Biochemist: The target is the DUF4180 domain-containing protein from Christensenella hongkongensis.

Target sequence: MDTQKLTTADGQEVIRISEDGPQIVNAQSALDLIMTVQYETGCSKLILPKKIFTEAFFSLKTGLAGEILQKFVNYQFRVAIIGDFSGYHSKSLADFIYESNKGRQVSFLPDEESALLWFQAN

Starting minibinder: SNYVKLTPDMRENPGALLFEMMRQARAAADPEEREKIVEEYAPVFVELFGEELMEAMLRLVEKKFG

This is the structural model for those sequences.
């Protein structure tokens, strides 16, 4: 697992995960990532690429997004998921992203720069 | 327990508890002592943070020392 420590303009440390394919495929893999990041870095703020999840994650009827994201929330992680979400035409996913982006725990954002601004603002 | 150190911060912070356990595990004289350390910490993880997180801790230990 490739991690990079980043810093917001106001000095917050955030961990960027670099992966080319799915590594978070269920609740167990989410918990494994949580423990690994805590052990290696001590940080609870993450930037995750959209590609780290399977496409099933983005189909809300699977329940996978709710299950996985609840693990991050339960263990006090704040997560920015970065990538292009414009290709998803599901109203339920669009509503979920919209509501998530109003909160402080999970956000869906276009890129790393916007993620760092989100951590600073929230 | 001869190994478990539990500070107030660790009661609310699984990363702090994990860090202390792993510090001791890395310093263990042999694999038998390391297993005993992990075995003594496991019930503390369950009590404070639940079985799922304790199981993730065990998988991390296997990854790092196995």
């Amino acid at each position: 697992m490739d991690t990079q420590k980043l810093t917001t303009a106001d000095g917050q440390e955030v961990i960027r995960i670099s992966e080319d394919g799915p590594q978070i495929v269920n609740a167990q893999s989410a918990l494994d990532l949580i423990m690994t990041v805590q052990y290696e870095t001590g940080c609870s703020k993450l930037i995750l690429p959209k590609k780290i999840f399977t496409e099933a994650f983005f189909s809300l009827k699977t329940g996978l997004a709710g299950e996985i994201l609840q693990k991050f929330v339960n263990y006090q992680f704040r997560v920015a998921i970065i990538g292009d979400f414009s290709g998803y035409h599901s109203k339920s996913l669009a509503d979920f992203i919209y509501e998530s982006n109003k909160g402080r725990q999970v956000s869906f954002l276009p890129d790393e720069e916007s993620a760092l601004l989100w951590f600073q603002a929230n | 327990s001869n190994y478990v150190k539990l500070t107030p911060d660790m009661r609310e912070n699984p990363g702090a508890l994990l860090f202390e356990m792993m510090r001791q595990a890395r310093a263990a004289a042999d694999p038998e002592e390391r297993e005993k350390i992990v075995e003594e910490y496991a019930p503390v993880f369950v009590e404070l943070f639940g079985e799922e997180l304790m199981e993730a801790m065990l998988r991390l230990v296997e990854k790092k020392f196995g």

Structural biologist: Every structure and binding outcome here is computed, not measured.

Biochemist: Take Arg59 to Gln, in the binder's fourth helix. Is that variant a poorer binder than the starting design?

Structural biologist: The starting design has no reliable placement on the target, so Arg59 has no known partners. Yes, the variant is predicted to be poorer. It cannot be placed either, leaving the cause open.

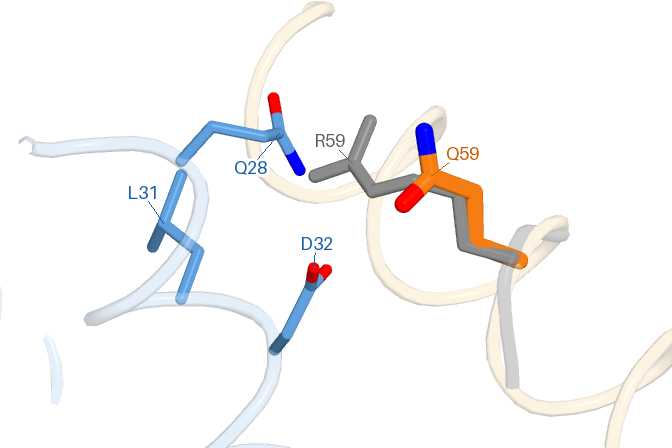
Arg59 to Gln beside target Gln28, Leu31 and Asp32, with the old side chain gray, the new one orange and target residues blue. The close-ups each come from a single predicted structure, whose polar contacts are dashed; the discussion ignores those that don't recur across predictions.

Biochemist: So if I introduce Arg59 to Leu instead, does binding go down?

Structural biologist: Yes, the prediction drops, again without a trustworthy pose. Both replacements remove a positive charge, which may matter.

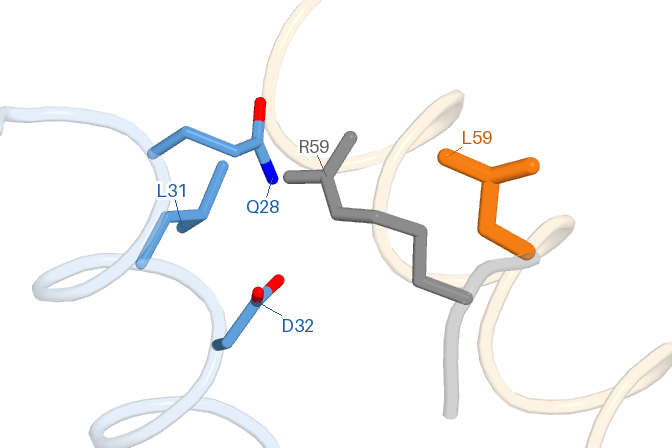
Arg59 to Leu, with target Gln28, Leu31 and Asp32.

Biochemist: Suppose Leu60 to Thr were present, next door, where contacts are also unknown. Would the binder become poorer?

Structural biologist: No, it is predicted to be about as good as before. Its placement stays uncertain, and the starting design remains the incumbent.

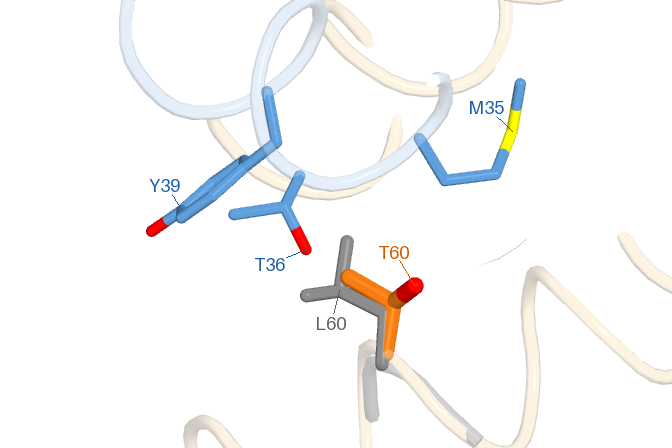
Leu60 to Thr, with target Met35, Thr36 and Tyr39.

Biochemist: In what direction, if any, would Arg59 to Thr move binding?

Structural biologist: Downward, in the prediction. There is still no dependable pose, but neither polar nor greasy neutral side chains have matched the arginine.

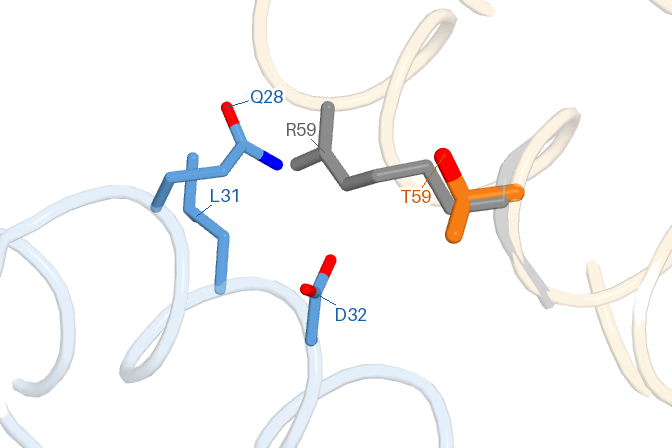
Arg59 to Thr, with target Gln28, Leu31 and Asp32.

Biochemist: Rate Arg26 to Lys, in the second helix, together with Lys64 to Tyr, in the fourth. Neither old residue has established contacts.

Structural biologist: Beneficial, by prediction, and this design becomes the incumbent. A credible pose appears: Tyr64 rests against the target's Tyr39 and hydrogen-bonds to its Glu40, while Lys26 only grazes Tyr39. Aromatic packing may help, but the two mutations arrive together, so neither gets sole credit.

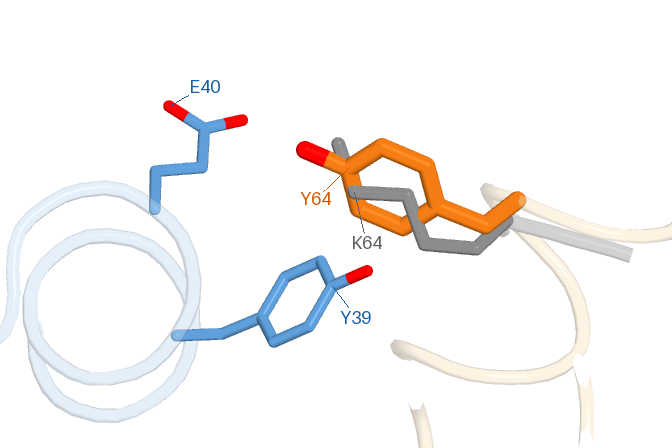
Lys64 to Tyr, with target Tyr39 and Glu40.

Biochemist: Pro14, in the second helix, lies against the target's Tyr75. Is the Pro14 to Trp variant a poorer binder than the incumbent?

Structural biologist: No, it is predicted to be far better, and we carry it forward. Trp14 spreads over the target's Ile34, Met35, Gln38 and Tyr75 and hydrogen-bonds to the Tyr75 backbone. The binder's Phe49 also reaches Tyr75, and its Ala56 and Leu60 reach Met35, although Gly15 loses a backbone hydrogen bond to Gln38. The large indole probably covers a mostly hydrophobic patch that proline leaves open.

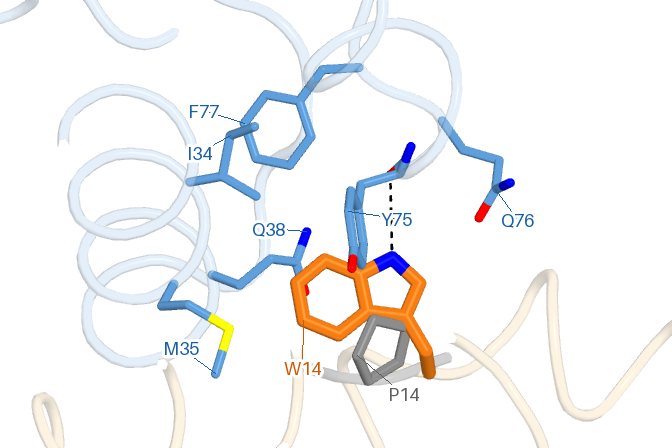
Pro14 to Trp, with target Ile34, Met35, Gln38, Tyr75, Gln76 and Phe77.

Biochemist: Phe65, in the fourth helix, just brushes the target's Tyr39. If I introduce Phe65 to Tyr, does binding go down?

Structural biologist: Yes, predicted binding drops sharply. The added hydroxyl hydrogen-bonds to Tyr39, so the contacts don't explain the loss. A new hydrogen bond need not be a net gain.

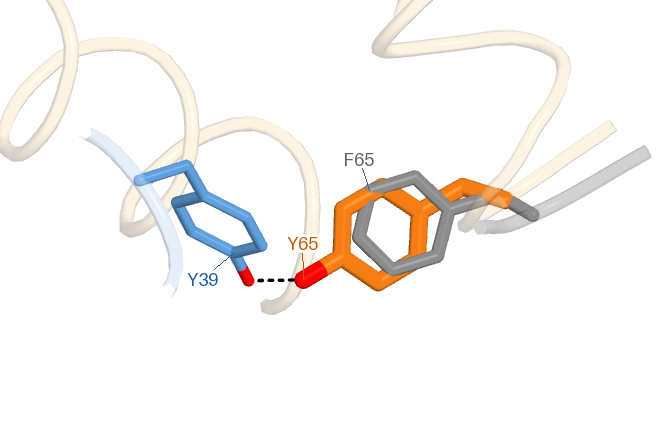
Phe65 to Tyr, with target Tyr39.

Biochemist: Suppose Trp14 to Pro and Phe19 to Ile were both present. Trp14 covers that patch, and Phe19, on the same helix, leans on the target's Tyr39. Would the binder become poorer?

Structural biologist: Yes, much poorer in the prediction. Pro14 keeps only Tyr75, Ile19 skims the target's Gln38 and Tyr39, and the contacts that Phe49, Ala56 and Leu60 gained with the tryptophan disappear. Given its earlier effect alone, losing Trp14 probably accounts for much of this; the share of Ile19 is unknown.

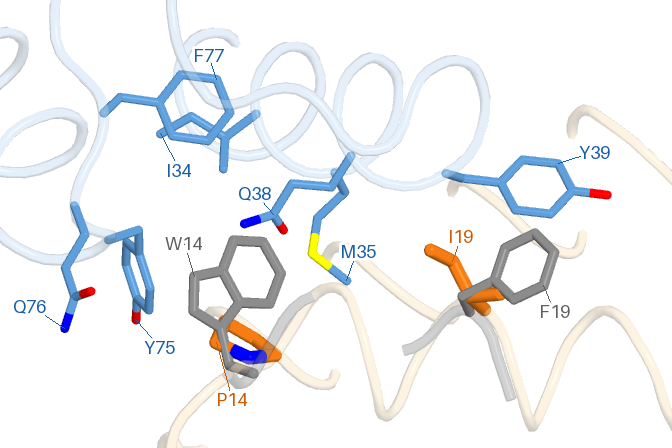
Trp14 to Pro and Phe19 to Ile, with target Ile34, Met35, Gln38, Tyr39, Tyr75, Gln76 and Phe77.

Biochemist: Leu53, in the fourth helix, sits against the target's Met35 and Tyr75. Which way, if any, would Leu53 to Tyr move binding?

Structural biologist: Downward, as modelled. Tyr53 touches the same residues, so the extra bulk finds no new partner, and the contacts give no clear cause.

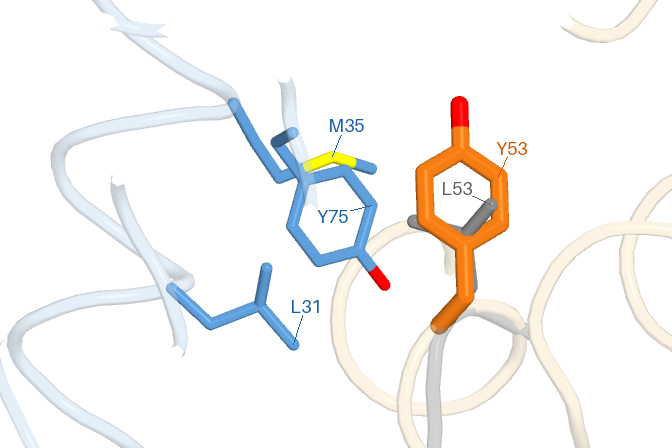
Leu53 to Tyr, with target Leu31, Met35 and Tyr75.

Biochemist: Its neighbour Glu52 lies on the target's Leu31 and forms a salt bridge with its Lys71. Rate Glu52 to Val.

Structural biologist: Very harmful, by prediction, and the binder can no longer be placed reliably. Valine cannot pair with lysine and is less suited to a helix, so it may remove an anchor that orients the binder.

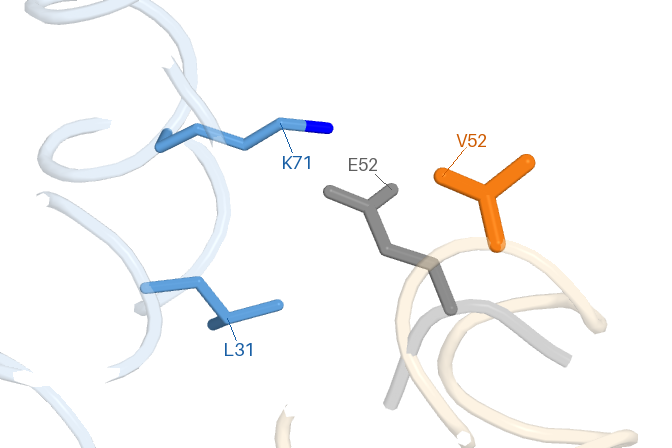
Glu52 to Val laid onto the incumbent's pose, with target Leu31 and Lys71.

Biochemist: Tyr64 contacts the target's Tyr39 and Glu40, hydrogen-bonding to the latter. Is the Tyr64 to His variant a poorer binder?

Structural biologist: No, it is predicted to be far better and becomes the incumbent. His64 keeps Tyr39 but lets go of Glu40. Trp14 gains a hydrogen bond to the target's Gln76 and contact with its Phe77, while the binder's Phe19 leaves Tyr39, Phe49 leaves Tyr75 and Leu53 leaves Met35. Perhaps the smaller ring lets the binder shift and seat its tryptophan better.

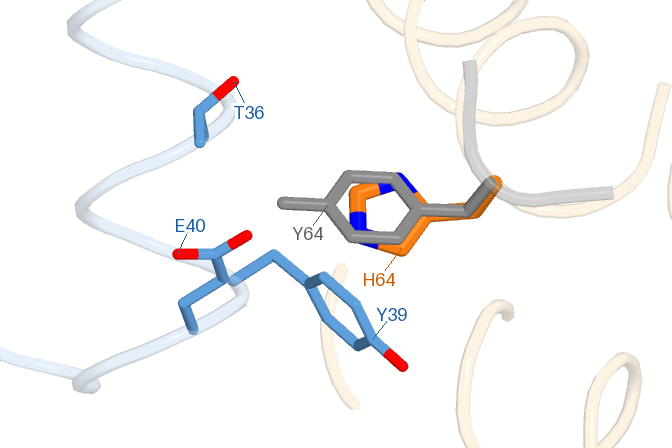
Tyr64 to His, with target Thr36, Tyr39 and Glu40.

Biochemist: Leu60 now rests on the target's Tyr39. If I introduce Leu60 to Tyr, does binding go down?

Structural biologist: Yes, the prediction falls steeply. Tyr60 reaches the target's Met35, Thr36, Tyr39 and Glu40, with a hydrogen bond to Glu40, and the binder's Leu18, Phe19 and Phe49 gain contacts. But Trp14 loses Met35 and its bond to Gln76, and Arg59 no longer packs against the target's Asp32. The bulky ring may push more valuable residues out of place; the smaller threonine is tolerated, though only tested in the starting design.

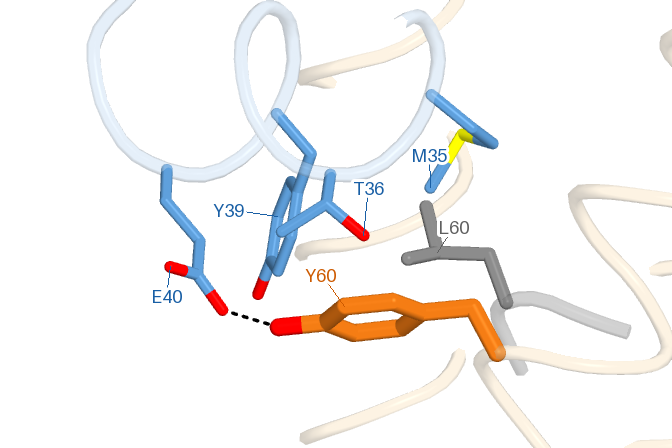
Leu60 to Tyr, with target Met35, Thr36, Tyr39 and Glu40.

Biochemist: In the second helix, Met22 lies against the target's Tyr39 and Lys26 grazes it. Suppose Met22 to Leu and Lys26 to Gln were present. Would the binder become poorer?

Structural biologist: Yes, far poorer by prediction, with no reliable pose left. Branched leucine may fit less well than flexible methionine, or the lost charge may matter; this design cannot separate the two.

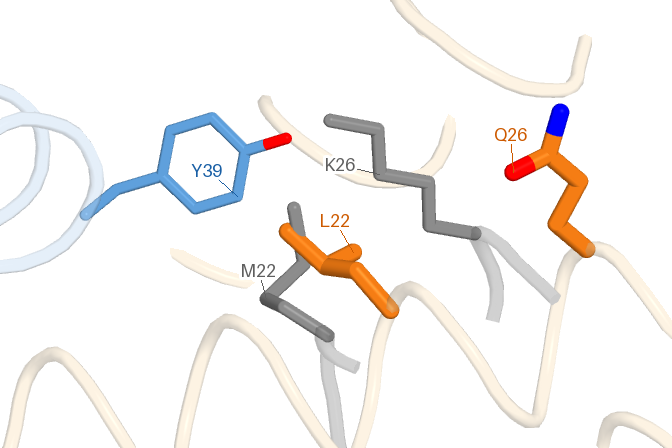
Met22 to Leu and Lys26 to Gln, with target Tyr39.

Biochemist: Lys63, in the fourth helix, hydrogen-bonds to the target's Thr36. In what direction, if any, would Lys63 to Asp move binding?

Structural biologist: Strongly downward, as computed. Asp63 makes no lasting contact with the target. Trp14 loses its bond to Gln76, and Glu52 its hydrogen bond to Tyr75, although the binder's Phe49 gains Tyr75 and its Leu53 and Met57 gain Met35. Aspartate is probably too short, and its charge may suit poorly a target helix carrying Asp32 and Glu40.

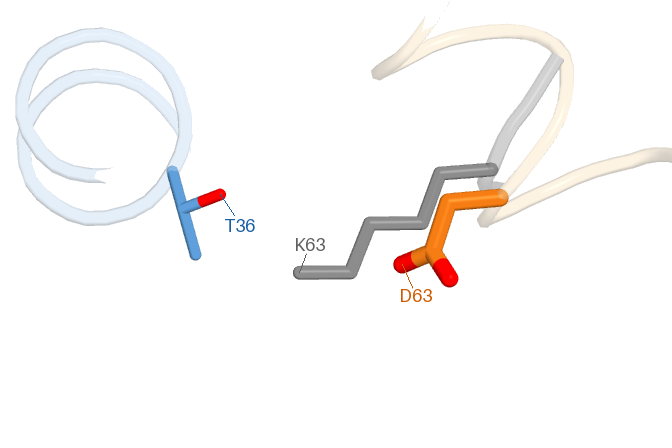
Lys63 to Asp, with target Thr36.

Biochemist: In this incumbent, Arg59 lies against the target's Gln28 and Asp32, forming a salt bridge with Asp32. Rate Arg59 to Met.

Structural biologist: Very harmful, the prediction says. Met59 still touches Asp32 but loses Gln28 and the salt bridge. Trp14 slips off Phe77, and added packing by the binder's Phe19, Phe49 and Glu52 does not compensate. Length without charge seems insufficient, which fits the earlier substitutions here.

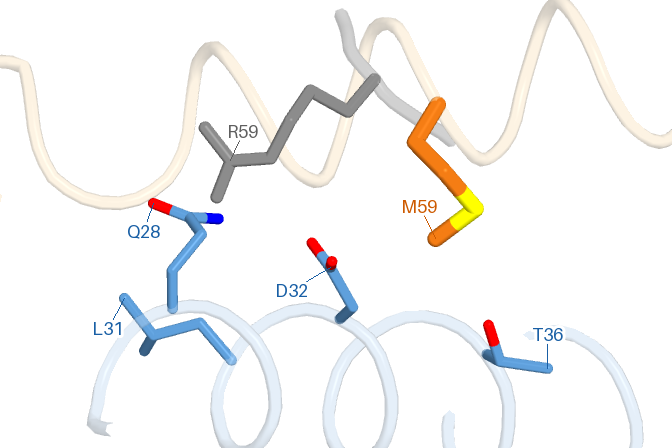
Arg59 to Met, with target Gln28, Leu31, Asp32 and Thr36.

Biochemist: Take Leu53 to Ile with Arg59 to His. Leu53 now touches the target's Tyr75, and Arg59 holds Gln28 and Asp32. Is that variant a poorer binder?

Structural biologist: Yes, it is predicted to be much poorer. Ile53 adds Met35, while His59 loses Gln28 and trades the salt bridge for a hydrogen bond to Asp32. The binder's Leu18, Phe19 and Phe49 gain contacts, but Trp14 loses Phe77, Glu52 its bond to Tyr75, and Ala56 its contact with Met35. Short, mostly neutral histidine is a plausible cause, though Ile53 may contribute.

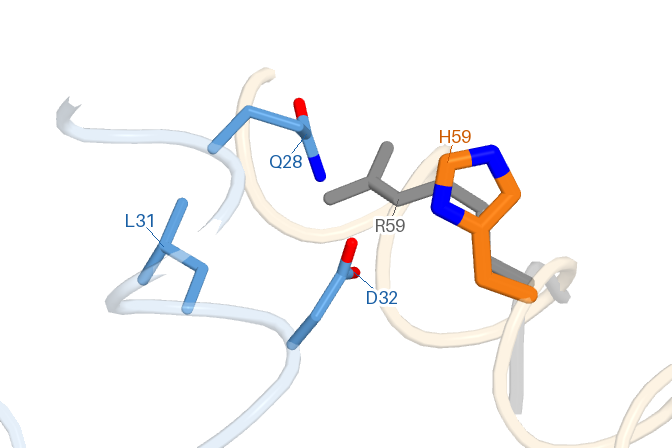
Arg59 to His, with target Gln28, Leu31 and Asp32.

Biochemist: Which design is best overall?

Structural biologist: The one carrying Pro14 to Trp, Arg26 to Lys and Lys64 to His. It has a confident modelled interface and is predicted to bind far better than the start.

Its sequence: SNYVKLTPDMRENWGALLFEMMRQAKAAADPEEREKIVEEYAPVFVELFGEELMEAMLRLVEKHFG

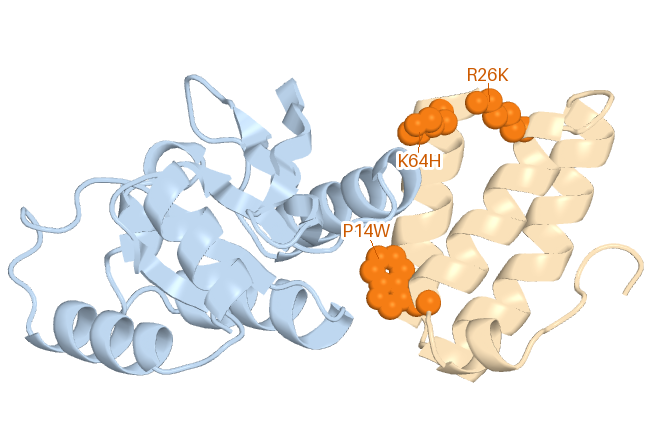
The final complex, with the target pale blue, the binder pale orange and side chains that differ from the start as orange spheres.

Biochemist: What does this target want from a binder?

Structural biologist: The predictions favor tryptophan at binder position 14, covering the target's Ile34, Met35, Gln38, Tyr75 and Phe77 and hydrogen-bonding to Gln76 and the Tyr75 backbone. They also favor long, charged side chains with matching partners: the binder's Glu52 with Lys71 and Tyr75, Arg59 with Asp32, and Lys63 with Thr36.

Around the target's Tyr39, the favored design places Leu18, Met22, Leu60 and His64, with the compact histidine preferred to tyrosine. Its Leu53 meets Tyr75, and its small Ala56 fits against Leu31 and Met35, though Leu18 and Ala56 are never varied.

The predictions argue against proline at binder position 14, removing the charge at 52 or 59, aspartate at 63, tyrosine at 53, 60 or 65, and changing Met22 and Lys26 together to leucine and glutamine. Extra contacts tend not to pay when they come at the expense of the tryptophan's fit or the charge pairs.